Designing a nanobody against a Prosthecobacter acyl carrier protein

The target, an acyl carrier protein from Prosthecobacter: MSDTLNSVVAIIREAVPGAEINPEADGDRSFKELGIDSLDKMSLLLGIQEKWNLEFTEQEIAELNSINDICRKVG

The starting nanobody: QVQLQESGGGLVQAGGSLRLSCAASGNIFSLAPVGWYRQAPGKEREFVAAIYRPTIAFYADSVKGRFTISRDNAKNTVYLQMNSLKPEDTAVYYCASIKKDYWGQGTQVTVSS

The site is mostly helical. The target presents hydrophobic Leu39, Met42, Leu46 and Ile61, with polar Ser38, Ser43 and Gln49 among them, plus acidic Glu14, Asp37, Asp40, Glu55 and Glu58. The nanobody meets these with its three CDR loops and part of its framework.

All structures and outcomes here are computed, not measured, and real binding may differ. Numbering is sequential along each chain, without an antibody scheme. Every round makes substitutions in the nanobody and compares the result with the parent, the best design so far.

Can I order G35R+Y52F without worrying about losing binding? No, predicted binding drops sharply. In the parent, Gly35 of CDR1 grazes the target's Leu39, while Tyr52 of CDR2 rests on the target's Met42, Leu46 and Ile61 and hydrogen-bonds to Gln49. The variant adds a large cation and removes a hydroxyl. It has no reliable pose, so this round cannot separate the two effects.

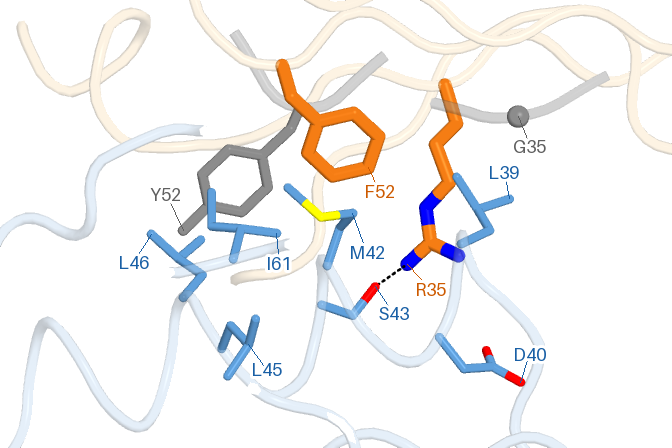
G35R+Y52F near the target's Leu39, Met42 and Leu46, with old side chains gray, new ones orange and target residues blue. In every panel, a dashed line is a polar contact in that particular model; a bond that most other predictions lack is treated as absent in the text.

Would V34M+R53G be a stronger or a weaker candidate? Much weaker, the model suggests. Val34 of CDR1 only brushes the target's Leu39, but Arg53 of CDR2 forms a salt bridge with the target's Glu55 and hydrogen-bonds to Gln49 and the Phe56 backbone. Glycine has no side chain to do this, making it the likelier culprit, though no convincing complex emerges to inspect.

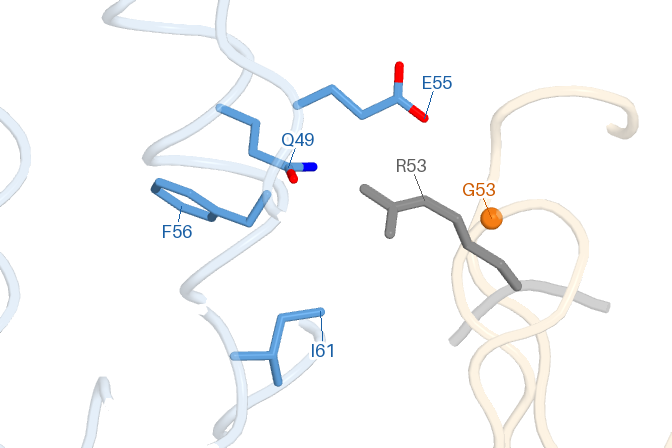
R53G beside the target's Gln49, Glu55 and Phe56.

Does K99R raise binding? It doesn't; predicted binding is flat. Lys99 of CDR3 pairs with the target's Glu14 and leans on Ala15. Arginine keeps the Ala15 contact and the positive charge but loses the salt bridge, which therefore seems dispensable. The parent stays.

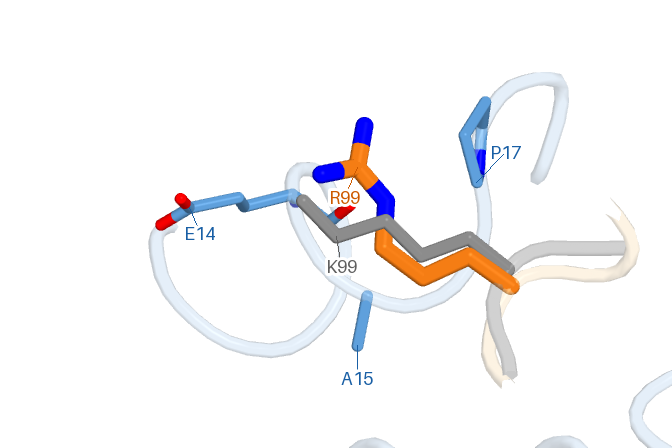
K99R with the target's Glu14, Ala15 and Pro17.

Does A50W leave affinity intact? No, computed affinity falls steeply. Ala50 of CDR2 sits against the target's Leu39 and Met42. Tryptophan suits a greasy surface chemically, but there is probably no room for it here, and the variant finds no dependable binding position.

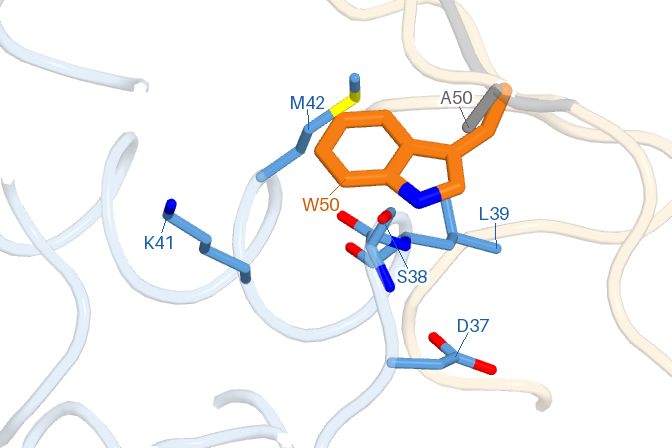
A50W overlaid on the parent's pose, near the target's Ser38, Leu39 and Met42.

Can I safely order G35R alone? No, binding is expected to fall a long way. Where glycine skims the target's Leu39, arginine probably brings too much bulk and buries a charge, and the pose becomes uncertain. This substitution is enough to account for the first round's loss.

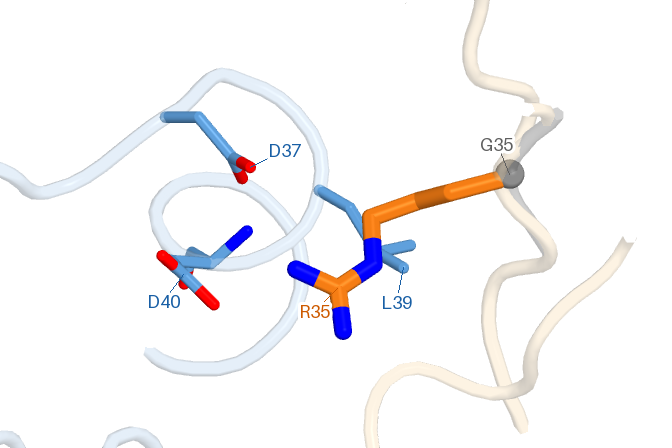
G35R overlaid on the parent's pose, with the target's Asp37, Leu39 and Asp40.

Is R53G+K99F a stronger or a weaker candidate? Far weaker, by prediction. The nanobody gives up the cations that pair with the target's Glu55 and Glu14, and no trustworthy pose remains. Both variants containing R53G have fared badly, so the phenylalanine's share is unknown.

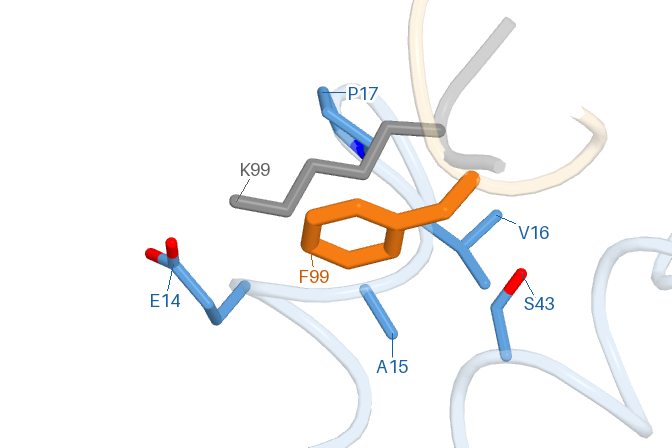
K99F overlaid on the parent's pose, near the target's Glu14, Ala15 and Ser43.

Say whether Y52F+I56M raises binding. It doesn't; modelled binding is about level, and the parent stays. The nanobody's Phe52 still covers the target's Met42, Leu46 and Ile61 without the hydrogen bond to Gln49, and its Met56 meets Glu58 and Ile61 as isoleucine did. Some packing by the nanobody's Ala50 and Arg53 also slips. The ring at 52 appears to matter more than the hydroxyl.

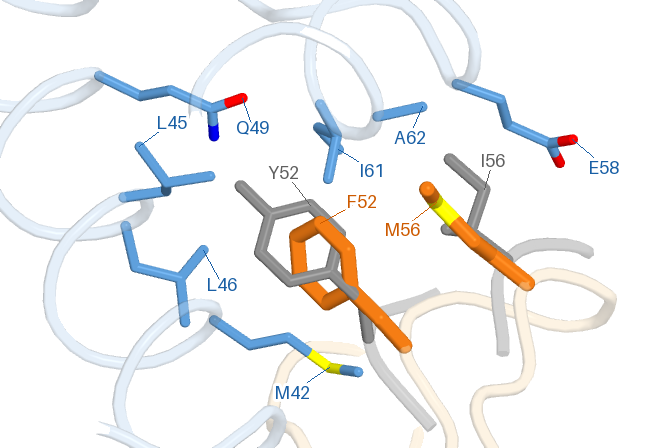
Y52F+I56M with the target's Met42, Leu46, Gln49, Glu58 and Ile61.

Does V34M+I98V leave affinity intact? Predicted affinity actually increases, making this the new parent. The nanobody's Met34 still just grazes the target's Leu39, and Val98 in CDR3 lies against the target's Ser43 as isoleucine did. The backbone of neighboring Lys99 gains a hydrogen bond to that serine. A shorter side chain may let the loop settle closer, but neither substitution is tested alone.

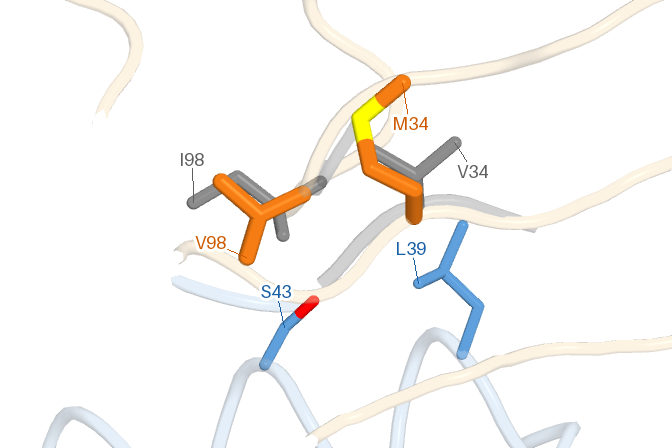
V34M+I98V beside the target's Leu39 and Ser43.

Can I order R53Y without risking binding? No, the model expects a large loss. In this parent, Arg53 packs and pairs with the target's Glu55 and hydrogen-bonds to the Phe56 backbone. Tyrosine lacks arginine's charge and flexible reach, which plausibly explains why no firm pose is found.

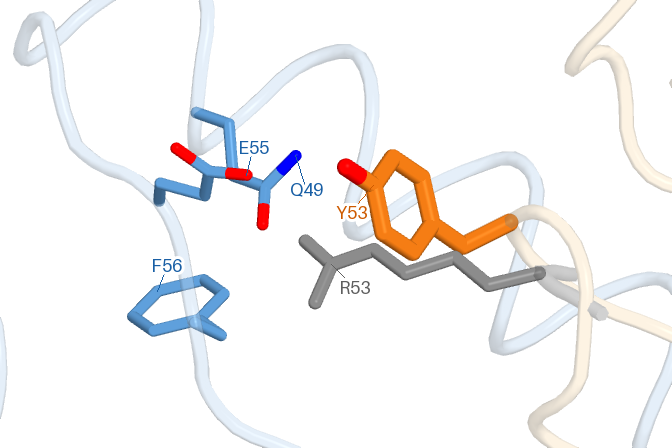
R53Y near the target's Gln49, Glu55 and Phe56.

Would P33A+V98I be a stronger or a weaker candidate? Neither; it is predicted to be equivalent, so the parent stays. Pro33 of CDR1 rests on the target's Met42, which alanine only brushes, while the restored Ile98 reaches the target's Leu46 as well as Ser43. Elsewhere the nanobody loses some packing at 50 and 58 and the Lys99 salt bridge. Gains and losses may cancel.

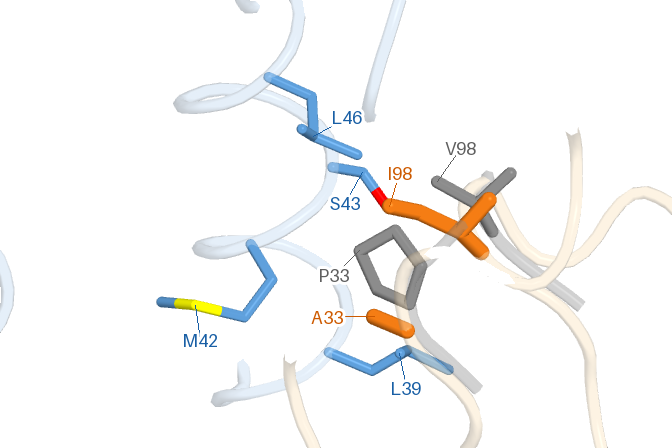
P33A+V98I with the target's Leu39, Met42, Ser43 and Leu46.

Does P33H+A50S raise binding? It doesn't; it greatly lowers predicted binding. The parent's Pro33 and Ala50 both touch the target's Met42, and Ala50 also meets Leu39. More polar replacements may suit this hydrophobic patch poorly, and histidine adds bulk, but without a credible pose the blame cannot be divided.

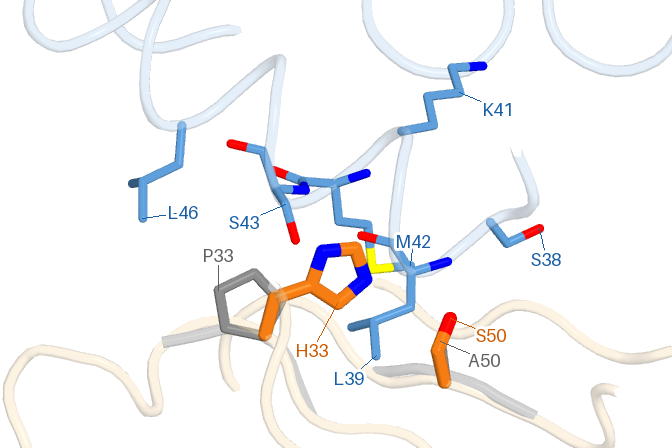
P33H+A50S overlaid on the parent's pose, near the target's Leu39, Met42 and Leu46.

Does affinity survive P33R+F58G? No, modelled affinity drops heavily, and the complex is no longer well defined. Arginine puts a long, charged side chain where proline met the target's Met42. Glycine removes the CDR2 ring that covered the target's Ser38, Met42 and Ile61. Either could be responsible.

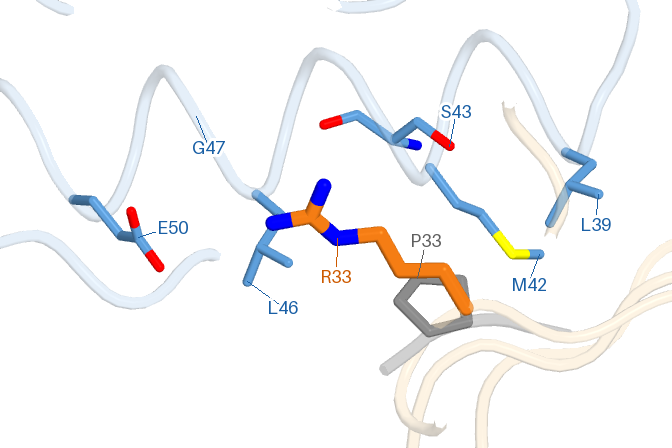
P33R overlaid on the parent's pose, with the target's Met42, Ser43 and Leu46.

Can I order A50T+F58N without fear of losing binding? Yes, predicted binding improves, and this becomes the parent. The nanobody's Thr50 keeps the target's Leu39 and Met42 and adds Ser38, while its Asn58 retains only Met42 from the ring's contacts. Lys100 of CDR3 now also rests on the target's Leu39. A slightly larger residue at 50 and a smaller one at 58 may fit well together, though their separate effects are unknown.

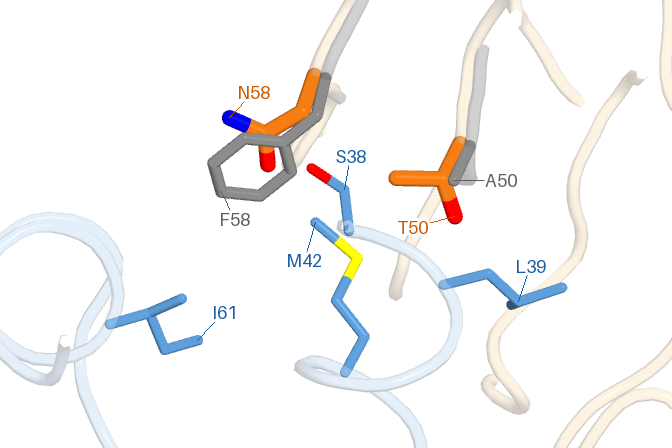
A50T+F58N with the target's Ser38, Leu39, Met42 and Ile61.

Is K99L a stronger or a weaker candidate? Much weaker, according to the model, which cannot place it with confidence. The parent's Lys99 engages the target's Glu14 and Ala15, and Ser43 through its backbone. Since arginine was tolerated without the salt bridge, this acidic edge probably favors a long, positive side chain more than one particular ion pair.

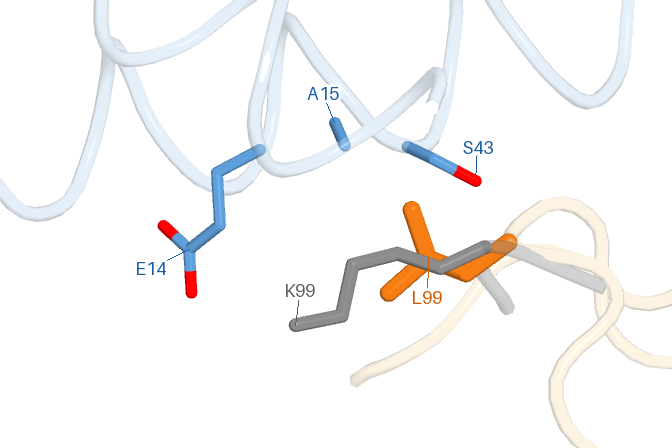
K99L overlaid on the parent's pose, near the target's Glu14, Ala15 and Ser43.

Say whether P54R raises binding. It does in the prediction, and it is carried forward. Neither proline nor arginine at this CDR2 position touches the target consistently, so contacts do not explain the gain. Extra positive charge facing an acidic protein, or a freer loop, might contribute.

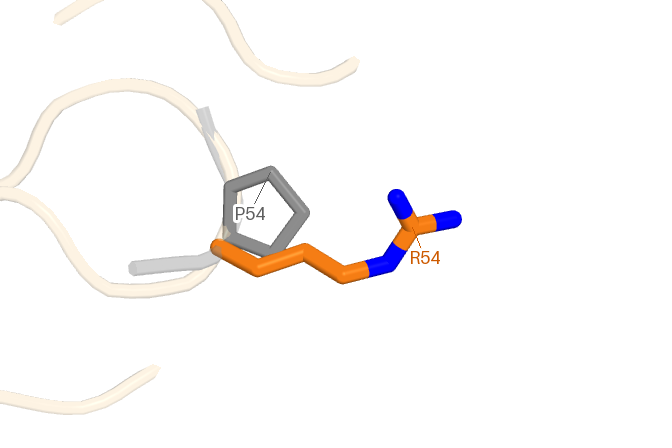
P54R, with no target residue close enough to be drawn.

Does T50N+Y52L leave affinity intact? No, predicted affinity plunges. In this parent, Thr50 rests on the target's Ser38, and Tyr52 spans Met42, Leu46 and Ile61 while bonding to Gln49. Leucine may cover that surface less well than a ring, or asparagine may fit badly at 50. No settled pose is available to tell which.

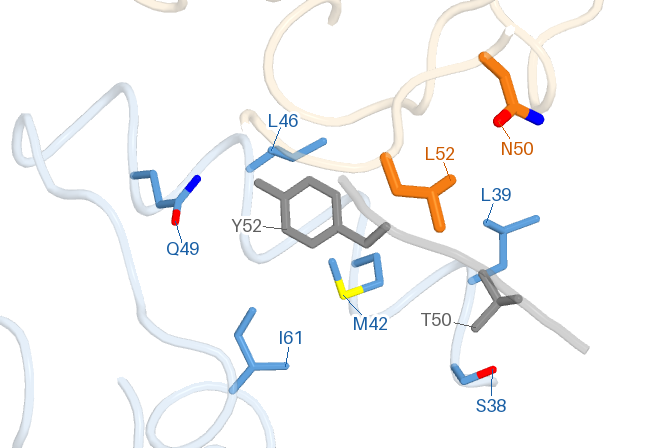
T50N+Y52L near the target's Ser38, Met42, Leu46 and Ile61.

Can I order Y52W without worrying about losing binding? Yes, the model expects binding to improve, and the substitution is kept. Tryptophan holds on to the target's Met42, Leu46 and Ile61, reaches Leu45, and packs against Gln49 in place of the hydrogen bond. The broader ring seems to fill this hydrophobic surface better.

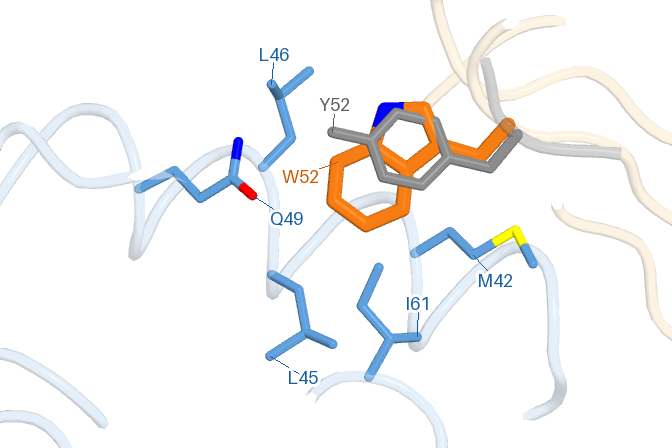
Y52W with the target's Met42, Leu45, Leu46, Gln49 and Ile61.

The best design carries V34M+A50T+Y52W+P54R+F58N+I98V. It is predicted to bind far better than the start, with a confidently modelled interface.

Its sequence: QVQLQESGGGLVQAGGSLRLSCAASGNIFSLAPMGWYRQAPGKEREFVATIWRRTIANYADSVKGRFTISRDNAKNTVYLQMNSLKPEDTAVYYCASVKKDYWGQGTQVTVSS

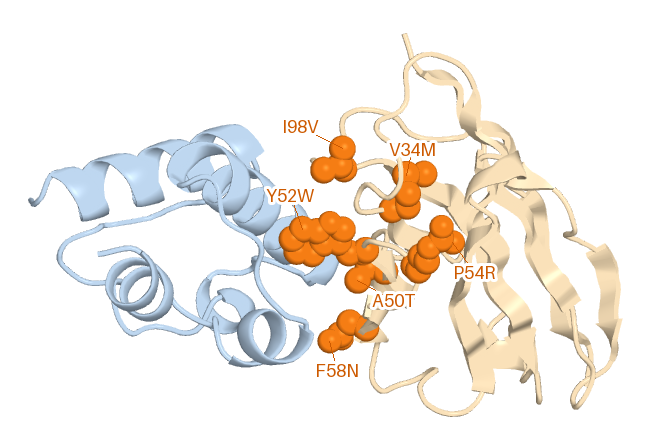
The final complex, with the target pale blue, the nanobody pale orange and side chains that differ from the start as orange spheres.

The predictions favor a large aromatic at nanobody position 52, best of all tryptophan, over the target's Met42, Leu45, Leu46 and Ile61. Around the target's Leu39 and Met42 they favor compact residues: proline or alanine at 33, glycine at 35 and threonine at 50. That threonine is partnered by Asn58, which hydrogen-bonds to the target's Ser38 in the final model. Valine at 98 fits against the target's Ser43, and the unchanged framework residues Tyr37 and Phe47 meet the target's Asp37 and Ser38, respectively.

At the edges they favor positive side chains: Arg53 toward the target's Gln49, Glu55 and Phe56 backbone, lysine or arginine at 99 near Glu14, and the untested Lys100 pairing with Asp37 and Asp40. Arginine at 54 also helps without a steady contact. They disfavor crowding the center with arginine at 35 or tryptophan at 50, and trading the cations at 53 and 99 for uncharged residues.